# Side-chain replacements in a minibinder against a phospholipase D-like protein

The binder covers a mixed surface on a phospholipase D-like domain-containing protein from Bacillales: a helix bearing both aspartates and hydrophobic residues, a neighbouring strand and loop, and the C-terminal tail.

Target sequence: MGIALLFKNNLAGLSPYYRALNDLVSFSGEKLILSSGYTSVQDNTLFNNINRGFRNEHNSELITIAGNFKPYCSCTKSSNQGCHFDKYGDFILSLNFQCLSNQKRFLIDRYGNWHAKISMKIRNNFPIAMVIGSTNLSRTALGLIPGRGSHEADVLIWRDSYCSFTNSFSDLKEGDYWRFSPYYQGQEEELLTNQYKYLQDYINNNQKHTNALELY

Starting minibinder, 67 residues: MTLDEVIALYMGLDGDSKQIAYKLLREIRKARRKAANSKNEEDKKKYEKEVEKLQKKIEAILEKAKQ

This is the structural model for those sequences.
């Protein structure tokens, strides 16, 4: 049973969030939700692990969410460079799926109000693991750019009966994470369930977002 | 084909075909944005015609990859 705080204290070093995310996406389960304000990461290791998590799933769904910061994005003003919308588009095109039955929903917030960084794996219609915190789904925040990075703080919550993060922690130093037991039995399940309801409410409210492919 | 169908087929590509299709999809995105941001109908139709040309190119690649 697990709750862990994850800290990226070395700007050029290993991201505990990136390690946990790779395990999270690789677990078997029919639904994966990836969300952040800036969803721009391009990483073969992460994408291969996403595919591994779906390899035995007959009816699976990937949901991605990005913020829409149009007032600060040049895409509506004809700029071709570096805007968040273009980077999210490139993220979508960089996904490498081999499963034809996988449903994909690429959501972008309508109003610039999505800044949450929440990724969740669902198995048998309930959440088995979540990471939530400060870390955007970008190469910089995930520690994938040499010499660049940011200090990050995140929370990992998981159900031990369904998944294990042993590989995520095996190379981490003391101070990079702090693992502890739930205060009471079922607390981790309650936290996961409450956060999943929040995500479902957002995902199911078509007035909050649009299909990012419609902006192509 | 719809853009959703194009993207679904694109995601199944690999190698040189995927690299070419990736570049075409990025150009389609740019051309559609230029059409949407056009200030007059002449420019809008110009970019919409470019989107149609690019769409035919990527559809040809995708159809060949099915064989």
């Amino acid at each position: 049973m697990g709750i862990a705080l994850l800290f990226k204290n070395n700007l050029a070093g290993l991201s505990p969030y990136y390690r946990a995310l790779n395990d999270l996406v690789s677990f078997s389960g029919e639904k994966l939700i990836l969300s952040s304000g800036y969803t721009s990461v391009q990483d073969n290791t992460l994408f291969n692990n996403i595919n591994r998590g779906f390899r035995n799933e007959h009816n699976s769904e990937l949901i991605t969410i990005a913020g829409n910061f149009k007032p600060y994005c040049s895409c509506t003003k004809s700029s071709n460079q570096g805007c968040h919308f273009d980077k999210y588009g490139d993220f979508i095109l960089s996904l490498n799926f081999q499963c034809l039955s996988n449903q994909k929903r690429f959501l972008i917030d309508r109003y610039g109000n999505w800044h949450a960084k929440i990724s969740m794996k669902i198995r048998n219609n309930f959440p088995i693991a979540m990471v939530i915190g400060s870390t955007n789904l970008s190469r910089t925040a995930l520690g994938l750019i040499p010499g660049r990075g940011s200090h990050e703080a995140d929370v990992l919550i998981w159900r031990d009966s369904y998944c294990s993060f042993t590989n995520s922690f095996s190379d981490l130093k003391e101070g990079d994470y702090w693992r502890f037991s739930p205060y009471y039995q079922g607390q981790e399940e309650e936290l996961l369930t409450n956060q999943y309801k929040y995500l479902q409410d957002y995902i199911n409210n078509n007035q909050k977002h649009t299909n990012a492919l419609e902006l192509y | 084909m719809t853009l959703d169908e194009v993207i679904a087929l694109y995601m199944g590509l690999d190698g040189d075909s995927k690299q070419i299709a990736y570049k075409l999809l990025r150009e389609i995105r740019k051309a559609r944005r230029k059409a949407a941001n056009s200030k007059n109908e002449e420019d809008k139709k110009k970019y919409e015609k470019e989107v149609e040309k690019l769409q035919k190119k990527i559809e040809a690649i995708l159809e060949k990859a099915k064989q």

All structures and effects on binding described here are computed predictions, and none comes from an experiment. Each design is built on, and compared with, the parent sequence, meaning the best one so far.

At the start, binder helix 1 makes mostly hydrophobic contacts, while arginines on helix 2 pair with target D86 and D90.

## Design 1: I7→R + K18→R + R33→D

In the parent, I7 rests on target L213, K18 grazes target L95 and N96, and R33 contacts target C75 and forms a salt bridge with target D86. Predicted affinity falls sharply. The binder has no reliable placement. Plausibly, aspartate at 33 repels D86 and arginine at 7 puts charge on a hydrophobic patch, though the effects are not separated.

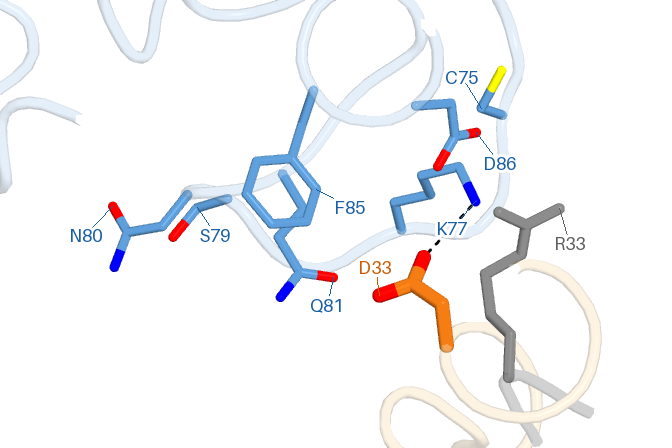
R33→D near target C75, F85 and D86, with the old side chain gray, the new one orange and target residues blue. The close-ups each come from a single predicted structure, whose polar contacts are dashed; only those that persist from model to model count as bonds in the text.

## Design 2: D4→I + Y10→V

D4 only brushes target N211 and L213, whereas Y10 lies against target L93 and hydrogen-bonds to its backbone. This design is less likely to bind, by the model. It docks differently, with I4 against target F85, Y88, G89 and I108, and V10 without a lasting partner. Valine lacks tyrosine's reach and hydroxyl, so an anchor is probably lost.

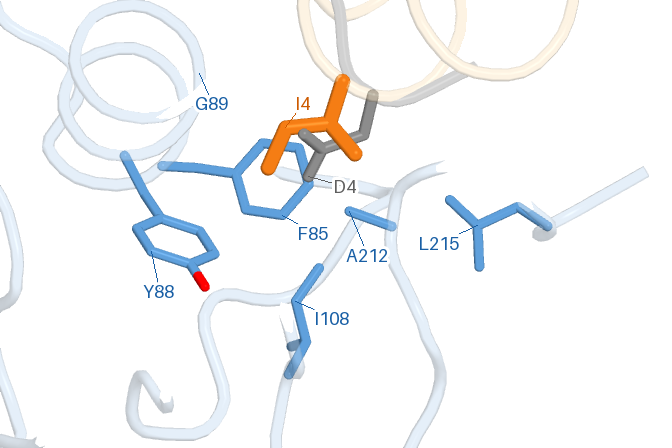
D4→I near target F85, Y88, G89 and I108, with the old binder overlaid on the new pose.

## Design 3: D4→N + L25→M

D4 sits at the interface edge, and L25 leans on target L93. The pair brings a large drop in predicted affinity. No dependable pose emerges to explain it, although flexible methionine may fit L93 less snugly.

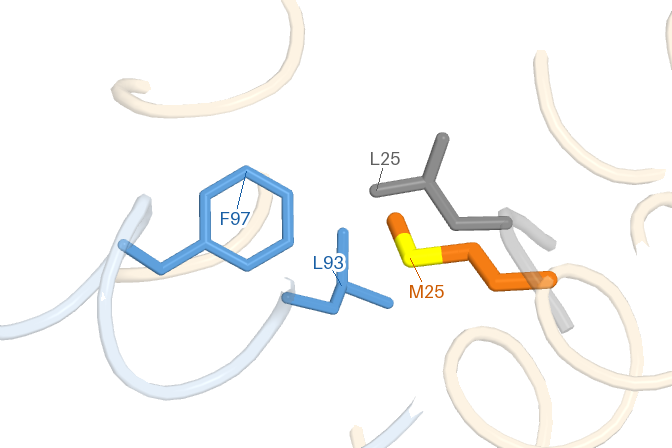
L25→M beside target L93 and F97.

## Design 4: L3→K + K34→D

L3, early in helix 1, touches target L213 and Y216, while K34 on helix 2 has no regular partner. Predicted affinity rises, and both replacements enter the parent sequence. K3 forms a salt bridge with target E214 and still touches Y216, which binder V6 and I7 now also reach. I7 trades target L213 for L215, and binder M11 leaves target I92 and F106. The new charge pair is a likely contributor, but D34 may also matter.

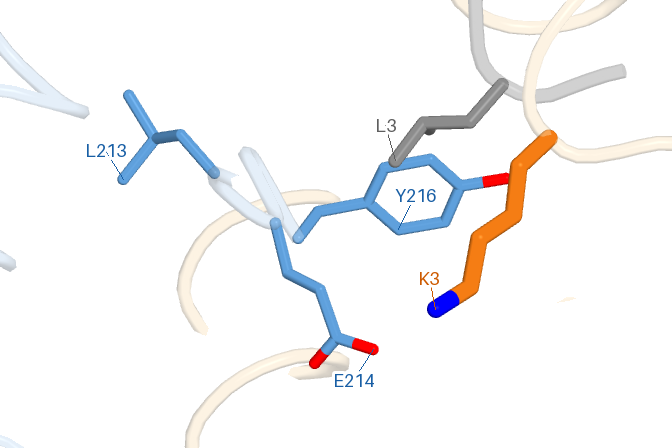
L3→K beside target L213, E214 and Y216.

## Design 5: D4→N + R32→K

D4 now has no consistent target contact, and R32 hydrogen-bonds to the backbone of target Y216. By the model, binding becomes far less likely. The pose is uncertain, so contacts offer no explanation.

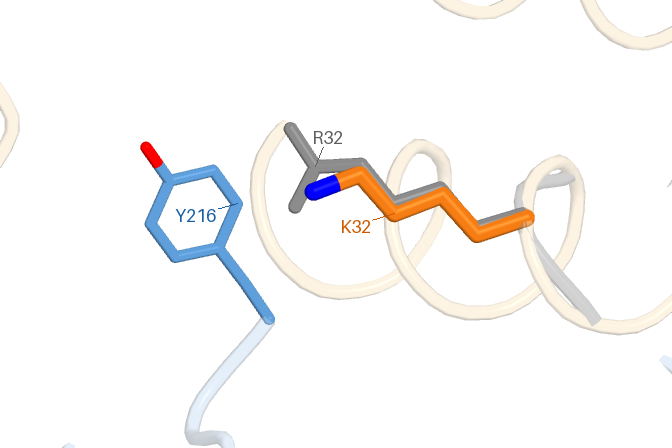
R32→K near target Y216, overlaid on the parent's pose.

## Design 6: D4→N + K30→H

Neither D4 nor helix 2's K30 steadily touches the target. Computed affinity falls steeply. The model cannot place the binder with confidence, a result the parent's contacts do not explain.

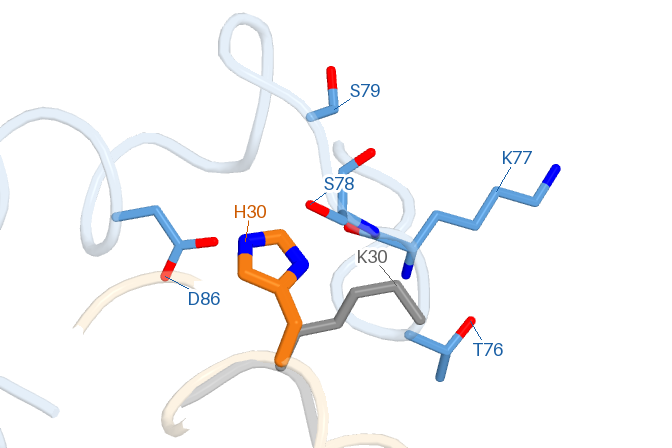
K30→H near target T76, K77 and D86, overlaid on the parent's pose.

## Design 7: A8→S + R32→K

A8 on helix 1 has no stable partner, while R32 holds the backbone of target Y216. The design is much less likely to bind, by the model. K32 keeps that hydrogen bond, but the binder shifts: I7 slips from target L215 and Y216 to L213, and M11 leaves target F97. This repacking may be the cost, and serine also favors helices less than alanine does.

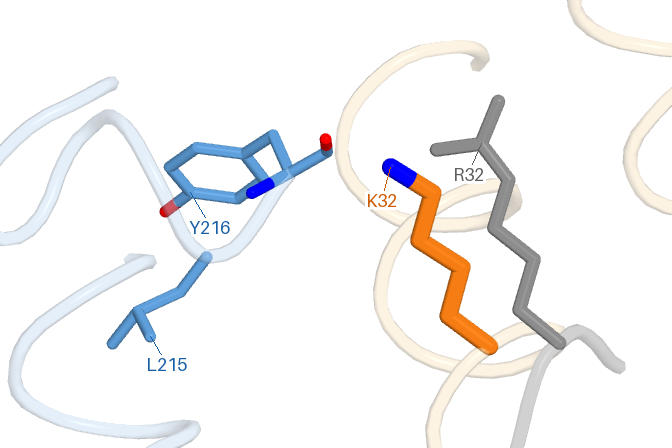
R32→K beside target L215 and Y216.

## Design 8: D4→N + I7→V + Q67→S

I7 sits against target L215 and Y216, while D4 and the terminal Q67 make no lasting contact. Predicted affinity falls. In a shifted pose, V7 touches target L213. Binder K3 gains a hydrogen bond to the backbone of target E214, but V6 loses target Y216 and D14 loses target Q98. The smaller valine may cover the target's tail less well.

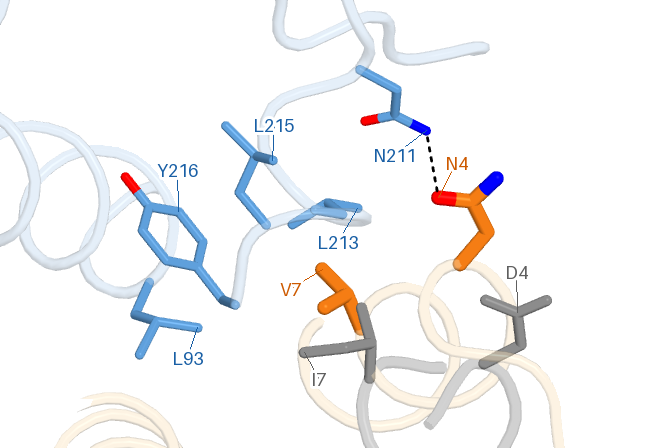
I7→V and D4→N near target N211, L213, L215 and Y216.

## Design 9: K3→R + I7→Q + K30→N

K3 pairs with target E214, I7 covers target L215 and Y216, and K30 is unengaged. A large loss of predicted affinity follows, with no settled pose. Arginine preserves the charge at 3, which makes polar glutamine at a hydrophobic contact the more natural suspect.

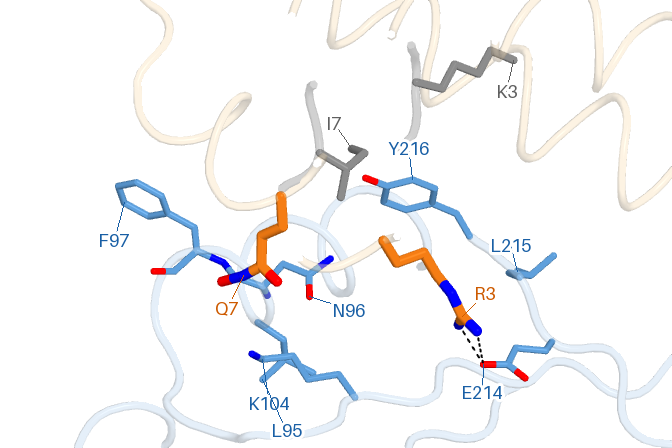
I7→Q and K3→R near target F97, E214, L215 and Y216.

## Design 10: D4→N + R33→V

D4 has no steady partner, whereas R33 touches target C75 and pairs with target D86. The model finds binding far less likely and gives no trustworthy placement. Valine is short, uncharged and poorly suited to helices, any of which could contribute.

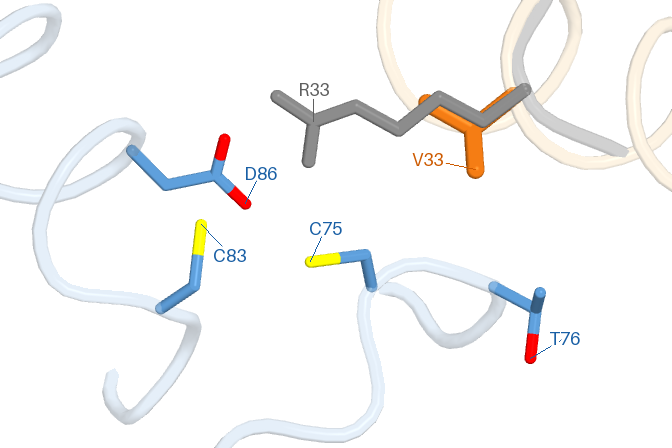
R33→V near target C75, C83 and D86, overlaid on the parent's pose.

## Design 11: Y10→M + R26→F + D34→E

Y10 hydrogen-bonds to the backbone of target L93, R26 pairs with target D90, and D34 is unengaged. Modelled affinity drops a long way. No pose is convincing, perhaps because methionine cannot supply the hydroxyl, nor phenylalanine the charge.

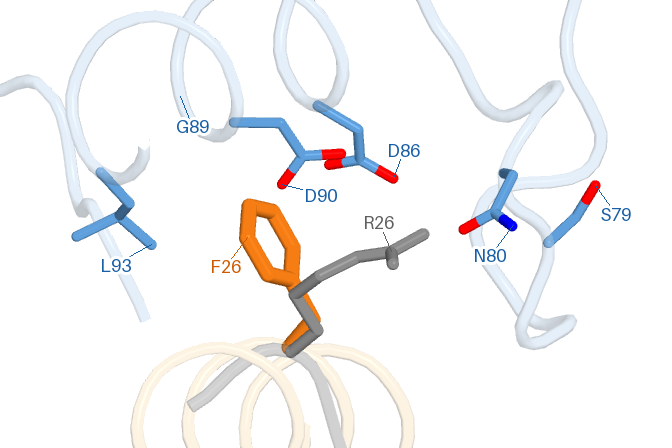
R26→F near target D86, D90 and L93, overlaid on the parent's pose.

## Design 12: K3→D + L25→I + K30→R

K3 contacts target E214 and Y216, L25 spans target L93 and Y216, and K30 lacks a partner. Predicted affinity falls heavily. The pose shifts, with I25 keeping leucine's partners and R30 gaining a salt bridge to target D86. However, D3 disengages, possibly repelled by E214. Binder I7 also loses target L215, and Y10 its hydrogen bond to L93. An added salt bridge apparently cannot offset the losses along helix 1.

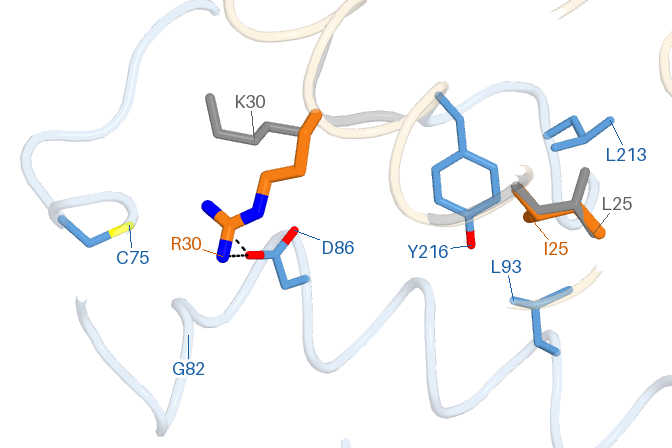
K30→R and L25→I near target D86, L93 and Y216, with the old binder overlaid on the new pose.

## Design 13: K3→P + I7→V

Both old residues hold the target's tail, K3 at E214 and Y216, and I7 at L215 and Y216. Binding is much less likely, by the model. The binder finds no clear position, and shortening both side chains may leave too little to hold the tail.

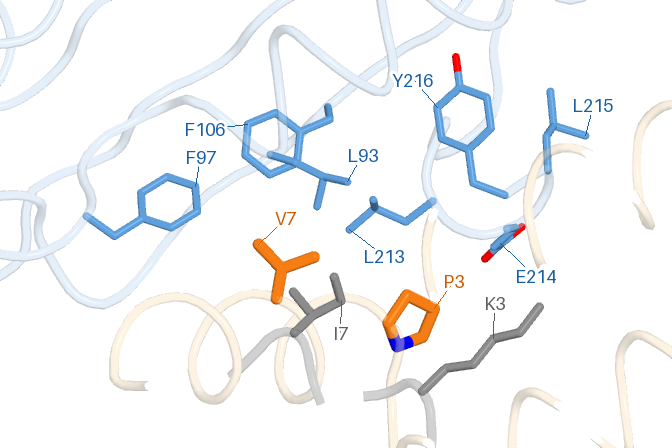
I7→V and K3→P near target L213, E214, L215 and Y216.

## Design 14: L25→I + R33→L

L25 rests on target L93 and Y216, and R33 reaches target C75 and D86. Computed affinity is far lower, and the pose is unreliable. Since I25 keeps its contacts in design 12, losing arginine seems the likelier cause, though neither replacement is tested alone.

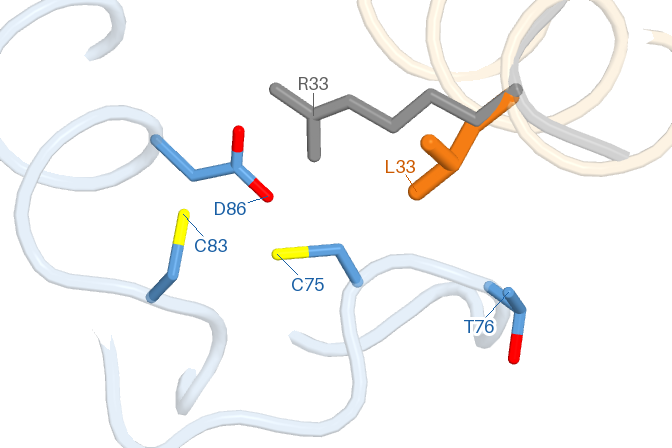
R33→L near target C75, C83 and D86, overlaid on the parent's pose.

## Design 15: K3→I + Y22→S + K30→H

K3 pairs with target E214, Y22 on helix 2 touches target L93 and hydrogen-bonds to target Q42, and K30 is unengaged. Predicted affinity declines steeply, without a credible pose. Serine removes an aromatic ring from beside L93, a plausible part of the loss.

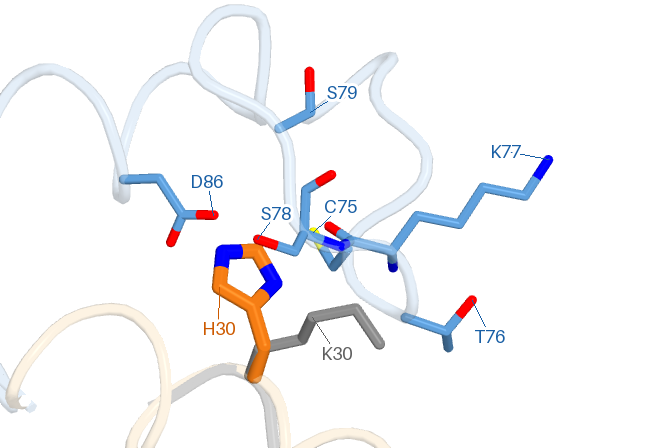
K30→H near target C75, K77 and D86, overlaid on the parent's pose.

## Design 16: K3→P + D4→N + K30→H

K3 engages target E214 and Y216, while D4 and K30 have no lasting contacts. This design is more likely to bind, by the model, and becomes the parent sequence. In a shifted pose, P3 and I7 settle on target L213, N4 grazes target N211 and L213, and H30 hydrogen-bonds to target D86. Binder R26 gains a salt bridge to D86, and R29 reaches target F85. These gains seem to outweigh lost contacts, including binder V6 with target Y216.

Design 6 differs only by keeping K3, so proline makes the difference in this background. Yet P3 fares badly alongside V7 in design 13, which suggests that its value depends on the other residues.

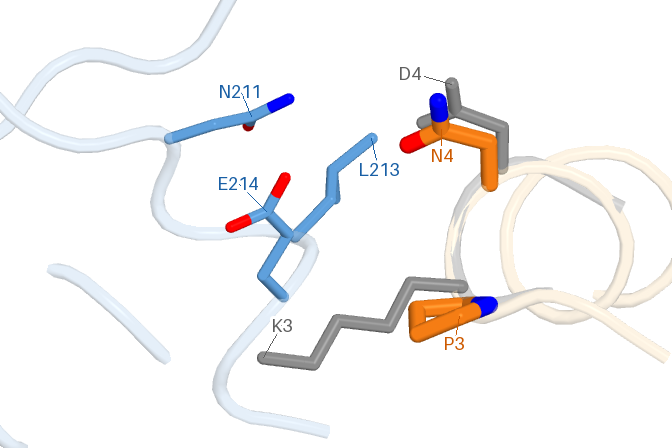
K3→P and D4→N near target N211, L213 and E214, with the old binder overlaid on the new pose.

## The resulting sequence: L3→P + D4→N + K30→H + K34→D

Design 16 is the best overall and carries D34 forward from design 4. Its predicted affinity is far above that of the start, and its interface is modelled with confidence.

Final sequence: MTPNEVIALYMGLDGDSKQIAYKLLREIRHARRDAANSKNEEDKKKYEKEVEKLQKKIEAILEKAKQ

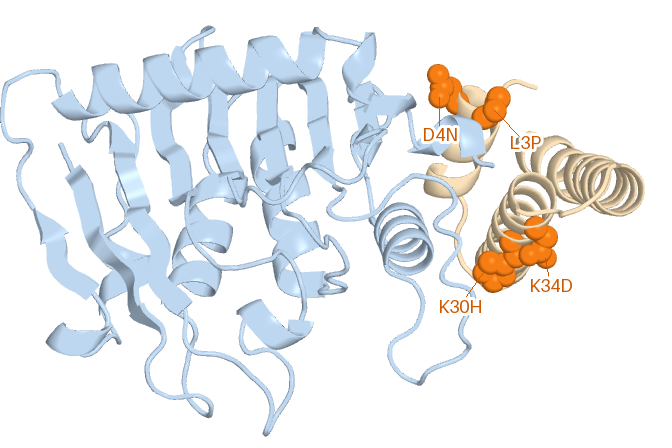
The whole final complex, with the target pale blue, the binder pale orange and side chains that differ from the start as orange spheres.

## What this target wants from a binder

The predictions favor hydrophobic cover for target L93 and the tail residues L213 and Y216. Binder Y10, Y22 and L25 surround L93, with Y10 also bonding to its backbone. Binder P3, I7, L25 and I28 cover the tail, and M11 lies against target K104.

They also favor arginines along helix 2. R26 and R29 pair with target D86 and D90, supported by a hydrogen bond from H30. R32 reaches the tail's backbone, and R33 ends up against target Y72 and F85, so its length may matter as well as its charge.

Designs that shrink I7 or make it polar, remove either interface tyrosine, or replace L25, R26, R32 or R33 all lose predicted affinity. These changes are best avoided, although each comes with other replacements. Positions 3, 4 and 30 are best judged together: the model favors lysine at 3 beside target E214 and, more strongly, proline against target L213 when N4 and H30 accompany it.